# Reshaping a helical minibinder on a strand-and-loop surface

The surface this binder covers is built from β-strands and the loops between them. It is largely greasy, with exposed aromatic, aliphatic and methionine side chains, but arginines and tyrosines around the greasy patches offer charge and hydrogen bonds. It belongs to the target, the beta subunit of a C-deglycosylation enzyme from Eubacteriales. The binder is a helical minibinder of 76 residues. Everything described here, structures and outcomes alike, is computed; nothing has been measured in an assay, and whether any of these designs truly binds is unknown.

Target sequence: MATAKAIPLRLNFVDVVCDDSLKHLYVNGKKAGCQFDVRLSYYRGHFLSVIDRLEVEIDGEKISQEAISFCLRDEEYGIAQLHDLVSVFWPIAEPATIKVLKKGGFTAGEHDINFILYFRSPYMIVGPDLYMPIDSCGRKVLTLAEI

Starting binder sequence: QNEEEEYYRGYNLEFYEKFFKKLLERMKENFPDYGDDLDEIEKMFEKAVKEGDLDDMDKLFDMMMMAMYFMMMENQ

The predicted pose of the binder on its target:
């Protein structure tokens, strides 16, 4: 019996990338990137420490991990910090904001947002030292206004 | 206390029931030979909802997630 590949389960409970959420990110009054909102596609919330993979692609370009911040309830976290956040809870009713730094920001118009998120369900063991992987990815074309 | 528990579960009873029904429909479509078992699970979930038993609702949801995961893996 081969160890079954842990193929992430995709549930499609919610629309992951929130409509109309793409905005410029400003630092000291200058365009410095963008931000957009995402929902957790699961039936219950979980702590951030169970996130196994968080990646962003915009217009086919992979964004470096160091340029991505995860924001929830007015707190901002780096992607490398997530595995330590054993007490920061993300409920399904609360969108998180993903901030992306890019020198000079993004041009106004349409952008293809590809949000990649996999997490493990701490309630469900599906193999030796393996929790059920959940696919909470979403992809959407969003419009970035001039300002 | 109940507000805190609802918060952590991401609880809105309407959403929770809606998501369970979506999952149940998907299971019935993909695994029609298990229809009687799925009807039993549906009845158990409805009872848990009526009694406000959040722990039983979560257990049934988790059980159905586990069943779907393994049955889909077996068919891959």
């Amino acid at each position: 019996m081969a160890t079954a590949k842990a193929i992430p389960l995709r549930l499609n409970f919610v629309d992951v990338v929130c409509d109309d959420s793409l905005k410029h990110l400003y630092v000291n009054g200058k365009k410095a990137g963008c931000q957009f909102d995402v929902r957790l596609s699961y039936y219950r919330g979980h702590f951030l420490s169970v996130i196994d993979r968080l990646e962003v692609e915009i217009d086919g370009e992979k964004i470096s991990q160091e340029a991505i911040s995860f924001c929830l309830r007015d707190e901002e976290y780096g992607i490398a910090q997530l595995h330590d956040l054993v007490s920061v809870f993300w409920p399904i009713a609360e969108p998180a904001t993903i901030k992306v730094l890019k020198k000079g920001g993004f041009t106004a118009g349409e952008h293809d947002i590809n949000f990649i998120l996999y997490f493990r369900s701490p309630y469900m063991i599906v193999g030796p030292d393996l929790y059920m992987p959940i696919d909470s990815c979403g992809r959407k074309v969003l419009t970035l206004a001039e300002i | 206390q109940n507000e805190e528990e609802e918060y952590y579960r991401g609880y809105n009873l309407e959403f929770y029931e809606k998501f369970f029904k979506k999952l149940l429909e998907r299971m019935k479509e993909n695994f029609p030979d298990y229809g009687d078992d799925l009807d039993e699970i549906e009845k158990m979930f409805e009872k848990a909802v009526k009694e406000g038993d959040l722990d039983d609702m979560d257990k049934l949801f988790d059980m159905m997630m586990m069943a779907m995961y393994f049955m889909m893996m077996e068919n891959q």

In the starting model, helix 4 of the binder supplies most of the contact. Its Met65 sits among the target's Leu9, Leu11, Tyr42, Tyr43, Met124 and Met132, while Met66 and Tyr69 cover Val126 and Met132. Asp58 and Asp62 both form salt bridges with the target's Arg44. Helix 2 adds Phe19, which lies against the target's Phe13, Val14 and Tyr43, and helix 1 adds Tyr7 and Tyr8, which rest on Pro91 and Phe89. Each variant below carries one or more substitutions and is compared with the best design so far.

## 1. Y16K, F19M and M66Y

This variant changes two residues on helix 2, Y16K and F19M, and one on helix 4, M66Y. The modelled interaction gets much stronger, and all three substitutions are carried forward. Tyr16 lay against the target's Tyr43, whereas Lys16 only grazes Tyr43 and Ile92. Met19 keeps Phe13 and Val14 but gives up Tyr43. Tyr66 still covers Met124, Val126 and Met132, and adds a hydrogen bond to the backbone of Ile125. Elsewhere, the binder's Glu5 gains a salt bridge with Arg44 and contacts with Phe89 and Tyr123. A tyrosine plausibly suits position 66 because it pairs a greasy ring with a polar hydroxyl, but the three changes arrive together and none can be credited alone.

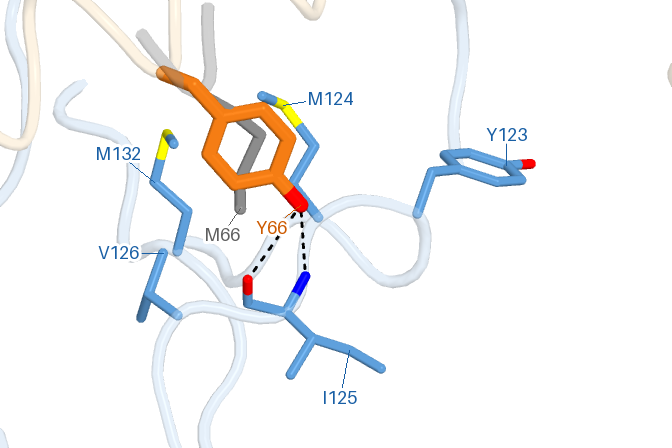
Close-up of M66Y, with the old side chain in gray, the new one in orange and the target's Tyr123, Met124, Ile125, Val126 and Met132 in blue. The close-ups each come from a single predicted structure, whose polar contacts are dashed; the text goes by what most predictions agree on, which may be fewer bonds.

## 2. Y69M

Here a single substitution on helix 4 replaces Tyr69 with methionine. The modelled interaction becomes much weaker, so Tyr69 stays. In the best design so far, Tyr69 lies against the target's Leu9, Val126 and Met132. With Met69, the model no longer settles on a dependable placement for the binder, so there are no new contacts to read. Methionine is greasy too, which suggests that the flat aromatic ring matters here, and not greasiness alone.

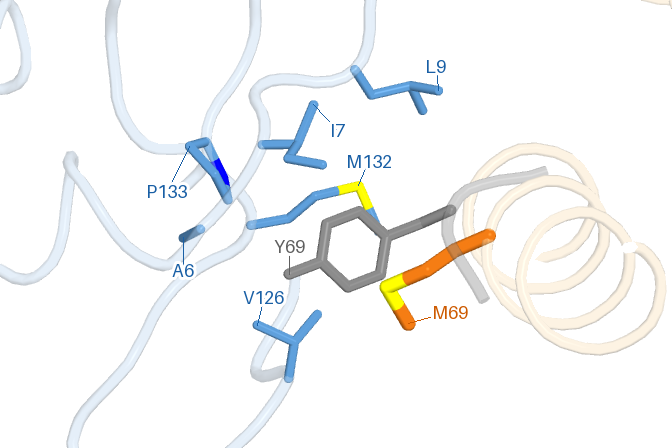
Close-up of Y69M, with the variant laid onto the earlier design's pose, near the target's Leu9, Val126, Met132 and Pro133.

## 3. L23H

The next variant puts histidine in place of Leu23, on helix 2. Its modelled interaction is much weaker, and leucine is kept. Leu23 rests on the target's Leu11 and Phe13, a wholly greasy pair. The variant again has no trustworthy pose, so its contacts cannot be compared directly. A likely reason is polarity: histidine is a poorer match than leucine for such a greasy spot.

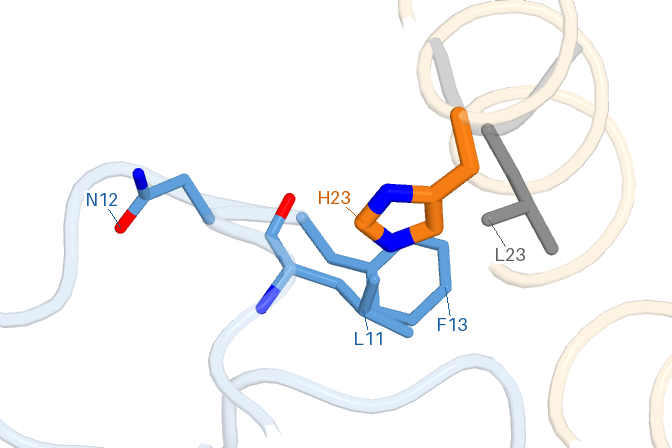
Close-up of L23H, with the variant laid onto the earlier design's pose, near the target's Leu11, Asn12 and Phe13.

## 4. E4N, E5R and M72K

Two substitutions on helix 1, E4N and E5R, are joined by M72K on helix 4. The modelled interaction weakens greatly, and none of the three is kept. Beforehand, Glu4 forms a salt bridge with the target's Arg73 and Glu5 forms one with Arg44; both also touch Phe89, and Glu5 hydrogen-bonds to Tyr123. Met72 sits against Ile7, Pro8 and Leu9. No reliable pose emerges for the variant. Placing a positive arginine where a glutamate had faced Arg44 probably invites repulsion, though the trio cannot show how much each change costs.

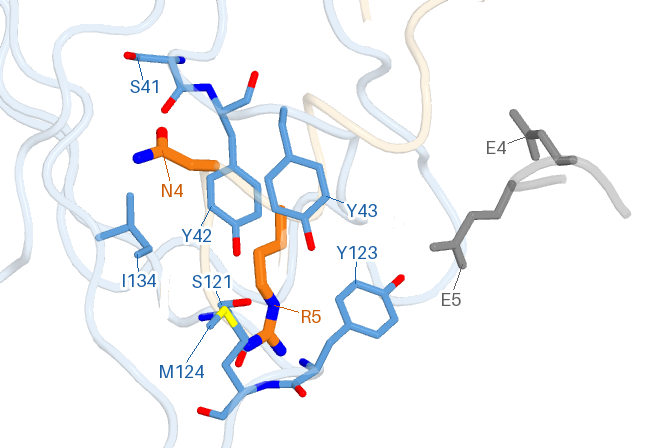
Close-up of E5R and E4N, with the variant laid onto the earlier design's pose, near the target's Tyr42, Tyr43, Tyr123 and Met124.

## 5. Q1G, N12E and M65I

This variant combines Q1G at the binder's start, N12E in a loop and M65I on helix 4. The modelled interaction is essentially unchanged, and the best design so far stands. Gln1 loses its contact with the target's Phe47, and position 12 makes only a faint contact either way. Ile65 gives up Leu9 but holds Leu11, Tyr42, Tyr43 and Met124, and reaches Met132. Phe15 and Lys16 now lie against Tyr43, while Glu5 loses its contacts with Arg44, Phe89 and Tyr123. Isoleucine is greasy like methionine, which may be why position 65 appears to accept it, at least in this company.

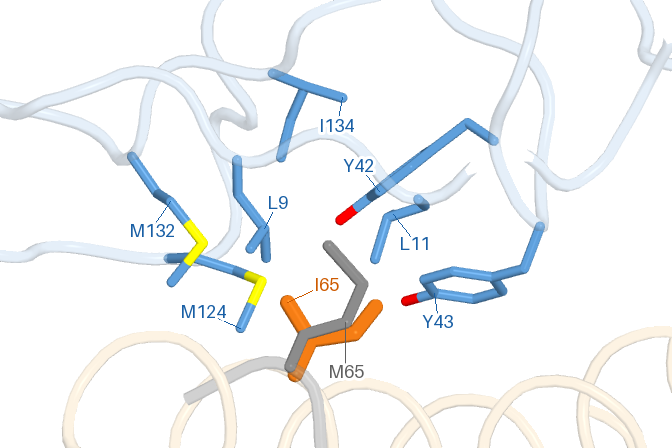
Close-up of M65I, near the target's Leu9, Leu11, Tyr42, Tyr43, Met124 and Met132.

## 6. M73Q

Met73, near the end of helix 4, becomes glutamine. The modelled interaction gets stronger, and Gln73 joins the best design so far. Met73 had only a marginal contact with the target's Ile7. Gln73 lies firmly against that residue and also hydrogen-bonds to its backbone, although neighboring Met72 loses touch with Pro8. The inference is simple: a polar side chain can satisfy an exposed backbone group that methionine cannot.

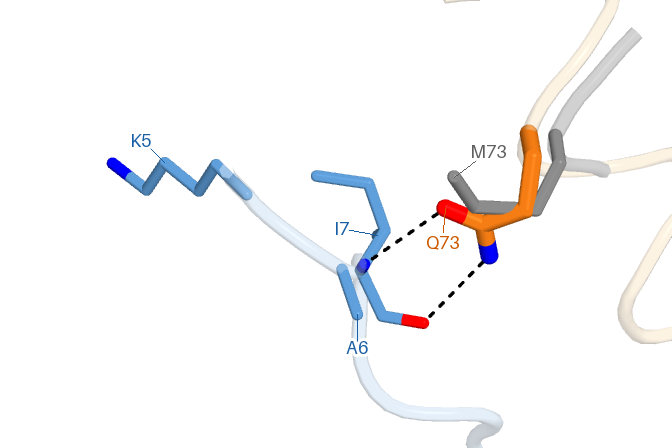
Close-up of M73Q, near the target's Lys5, Ala6 and Ile7.

## 7. E4Q and F61L

E4Q on helix 1 is paired with F61L on helix 4. Together they make the modelled interaction much weaker, and both are dropped. Gln4 has no lasting contact, where Glu4 had a salt bridge with the target's Arg73 and lay against Phe89. Leu61 keeps Tyr43 but loses Phe13. Glu5 also lets go of Arg44, Phe89 and Tyr123, while Tyr8 gains Ala93 and a hydrogen bond to Glu94, and Asn12 gains Ile92. Glutamine carries no charge and so cannot replace the salt bridge, a probable part of the loss, but the pair leaves the shares unknown.

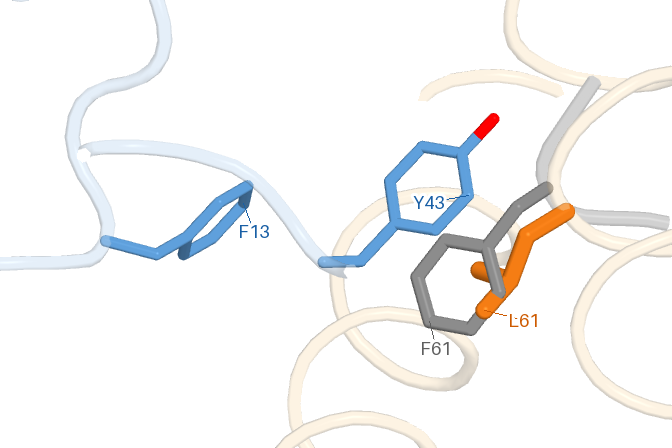
Close-up of F61L, near the target's Phe13 and Tyr43.

## 8. M19L and Q76F

With M19L on helix 2 and Q76F at the binder's far end, the modelled interaction stays about level, and neither substitution is adopted. Met19 rests on the target's Phe13; Leu19 does the same and adds Tyr43. Phe76, in contrast, has only a slight contact with Ile7, which Gln76 had covered better. Leucine and methionine are both greasy and of similar size, so position 19 may well accept either.

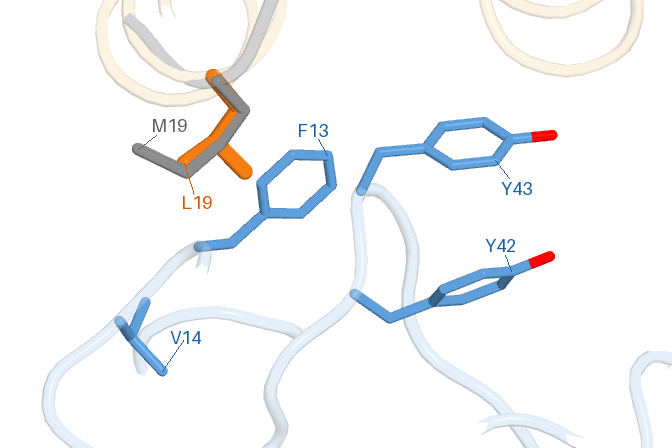
Close-up of M19L, near the target's Phe13, Val14, Tyr42 and Tyr43.

## 9. Q73G

Position 73 on helix 4 changes again, this time from glutamine to glycine. The modelled interaction gets weaker, and Gln73 remains. Its hydrogen bond to the backbone of the target's Ile7 disappears, along with its contact with that residue. Other losses follow: Glu5 no longer hydrogen-bonds to Tyr123, Lys22 leaves Phe13 and Gln76 leaves Ile7. Glycine has no side chain with which to replace what glutamine provided, which fits the gain seen when glutamine first arrived.

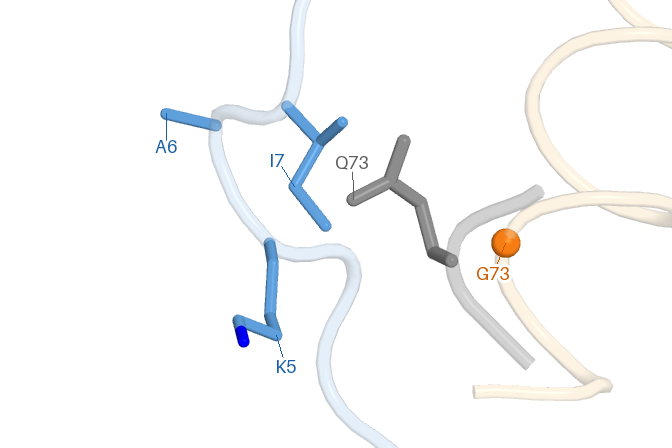
Close-up of Q73G, near the target's Lys5, Ala6 and Ile7.

## 10. Q1M and D62W

Q1M at the binder's start comes with D62W on helix 4. The modelled interaction is far weaker, and the best design so far is unchanged. Asp62 had hydrogen-bonded to the target's Tyr43 and rested on Met124; Trp62 holds no steady contact, and neither does Met1. The binder also adopts a different pose. Tryptophan is much bulkier than aspartate and carries no charge, so it is the likelier culprit, though Q1M is not tested separately.

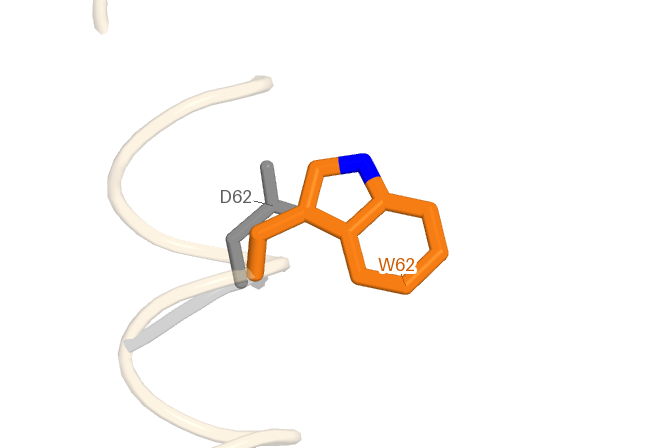
Close-up of D62W, with the old binder laid onto the new pose; no target residue is close enough to be drawn.

## 11. E5D, R9K and L23D

Three substitutions come together: E5D and R9K on helix 1, and L23D on helix 2. The modelled interaction drops sharply, and all three are set aside. Asp5 still touches the target's Phe89 but loses the salt bridge with Arg44 and the contacts with Tyr123. Arg9 had sat close to the like-charged Arg44; Lys9 has no steady contact. Asp23 remains against Phe13, and Lys22 loses its contacts there. Aspartate is one carbon shorter than glutamate, which may explain the lost salt bridge, but the overall drop cannot be divided among the three.

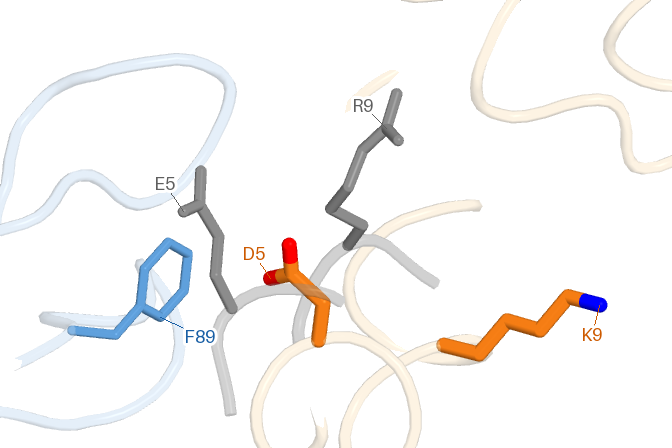
Close-up of E5D and R9K, with the old binder laid onto the new pose, near the target's Phe89.

## 12. K16R

Lys16, on helix 2, is replaced by arginine, a substitution that preserves the positive charge. Even so, the modelled interaction becomes much weaker, and lysine is retained. Both side chains only skim the target's Tyr43, but Arg16 also comes near Arg44. Phe15 gains Tyr43, while Glu5 loses Arg44, Phe89 and Tyr123. Those Glu5 contacts also vanished in the fifth variant without an overall cost, so they are not a full explanation. Repulsion between Arg16 and Arg44 may contribute.

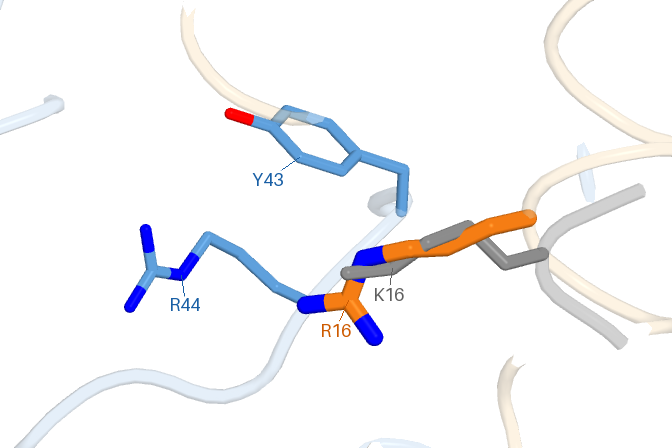
Close-up of K16R, near the target's Tyr43 and Arg44.

## 13. M65W

Tryptophan replaces Met65 at the center of the helix 4 contact. The modelled interaction is much weaker, and methionine stays. On paper the contacts look generous: Trp65 keeps every neighbor Met65 had and adds the target's Phe13. However, Phe61 loses Phe13, and Arg26 loses its hydrogen bond to the backbone of Arg10. The contact list alone does not account for so large a drop; tryptophan's bulk in an already crowded spot is a reasonable suspicion.

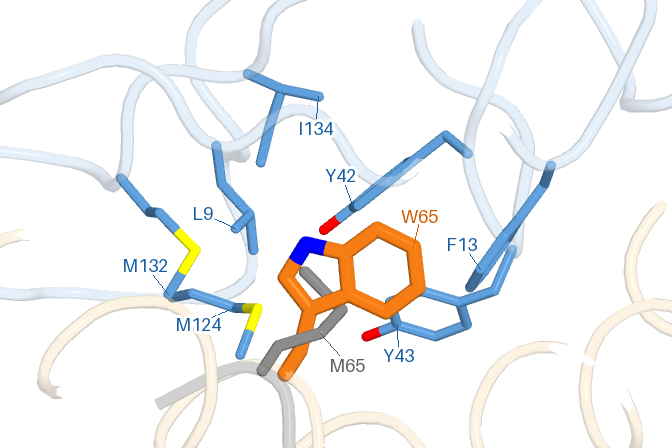
Close-up of M65W, near the target's Leu9, Phe13, Tyr42, Tyr43, Met124 and Met132.

## 14. F15I and M68L

F15I on helix 2 and M68L on helix 4 each exchange one greasy side chain for another. The modelled interaction gets stronger, and both are carried forward. The contacts do not explain why. Phe15 had rested on the target's Val14 and Ile92, while Ile15 makes only light contact with Ile92 and Ala93. Leu68 likewise touches Leu9 less than Met68 did, and Arg26 loses a hydrogen bond to the backbone of Leu11. The two substitutions are not separated.

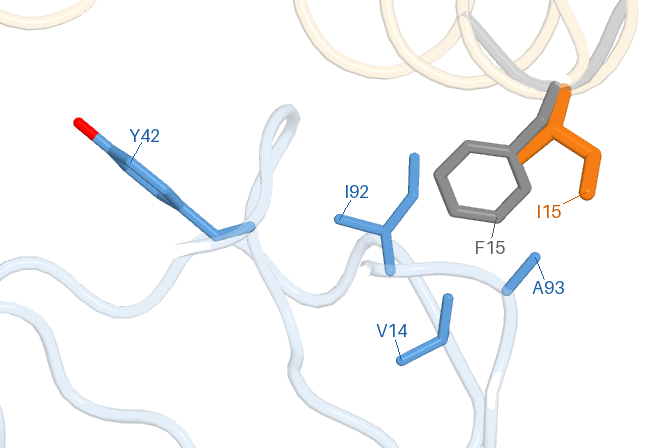
Close-up of F15I, near the target's Val14, Tyr42, Ile92 and Ala93.

## 15. Q1G and Y69F

Q1G returns, now alongside Y69F on helix 4. The modelled interaction holds steady, and the best design so far is kept. Gly1 makes only faint contact with the target's Phe47 and Ser87. Phe69 covers Val126, Met132 and Pro133 exactly as Tyr69 did. Phenylalanine keeps the aromatic ring and lacks only the hydroxyl, which suggests that the ring does most of the work at this position.

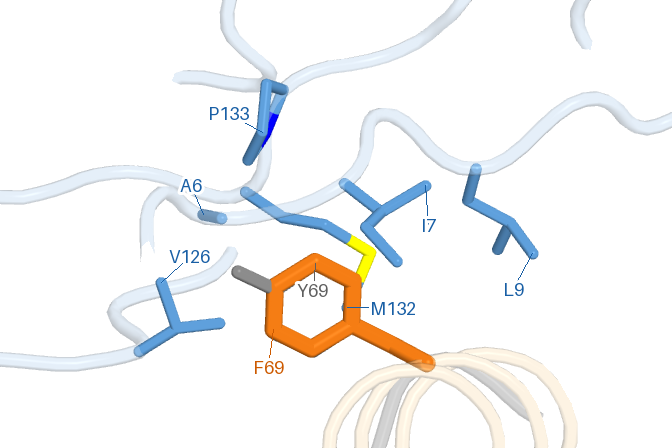
Close-up of Y69F, near the target's Leu9, Val126, Met132 and Pro133.

## 16. L23M, D62N and Y69H

This variant joins L23M on helix 2 with D62N and Y69H on helix 4. The modelled interaction gets weaker, and none of the three is adopted. Met23 keeps the target's Phe13 and adds Leu11. Asn62 retains both the hydrogen bond to Tyr43 and the contact with Met124. His69 holds Val126 and Met132 but loses Pro133, while Gln73 gains Ala6. Histidine is more polar than tyrosine and may suit this greasy patch less well, but the blame cannot be assigned with confidence.

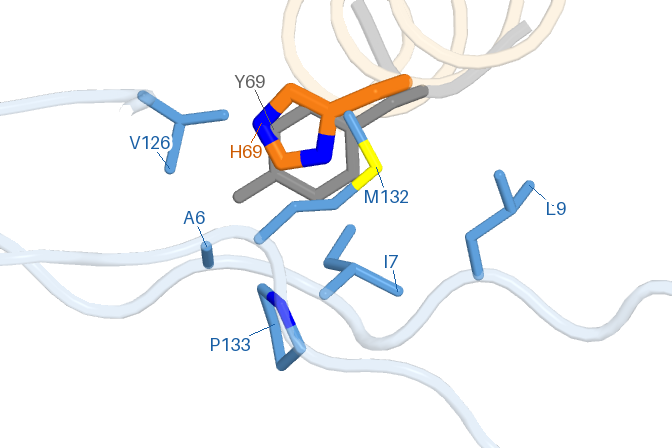
Close-up of Y69H, near the target's Leu9, Val126, Met132 and Pro133.

## The best design overall

The best design overall is the one reached with F15I and M68L, which also carries Y16K, F19M, M66Y and M73Q. Its modelled interaction is much stronger than that of the starting design, and its predicted interface is confident.

Final binder sequence: QNEEEEYYRGYNLEIKEKMFKKLLERMKENFPDYGDDLDEIEKMFEKAVKEGDLDDMDKLFDMMMYALYFMMQENQ

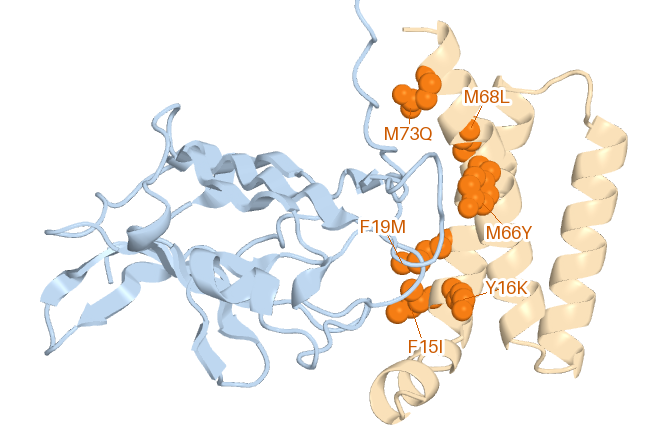
The whole final complex, with the target in pale blue, the binder in pale orange and the side chains that differ from the start shown as orange spheres.

## What this target wants from a binder

The predictions favor a greasy core on helix 4, facing the target's Leu9, Tyr43, Met124, Val126 and Met132. Position 65 suits methionine, seems to tolerate isoleucine, and should avoid tryptophan. Position 69 wants an aromatic ring: tyrosine or phenylalanine, not methionine, with histidine doubtful. Tyrosine at 66 is promising, though it was only tried along with other changes. Position 73 favors glutamine, which reaches the backbone of Ile7.

On helix 2, position 23 favors leucine against Phe13; histidine is costly there, and aspartate appears only in a much weaker combination. Position 19 seems to accept methionine or leucine, and position 16 prefers lysine to arginine.

Around the edge, the predictions favor acidic side chains facing the target's arginines: Glu4 toward Arg73, and Glu5 and Asp58 toward Arg44. Variants that alter Glu4 or Glu5 all weaken, but always with other changes present. Asp62, bonded to Tyr43, is best left alone, and a bulky tryptophan there looks especially risky. The broad lesson is to match greasy with greasy and charge with opposite charge, and to remember that more contacts do not guarantee a stronger predicted interaction.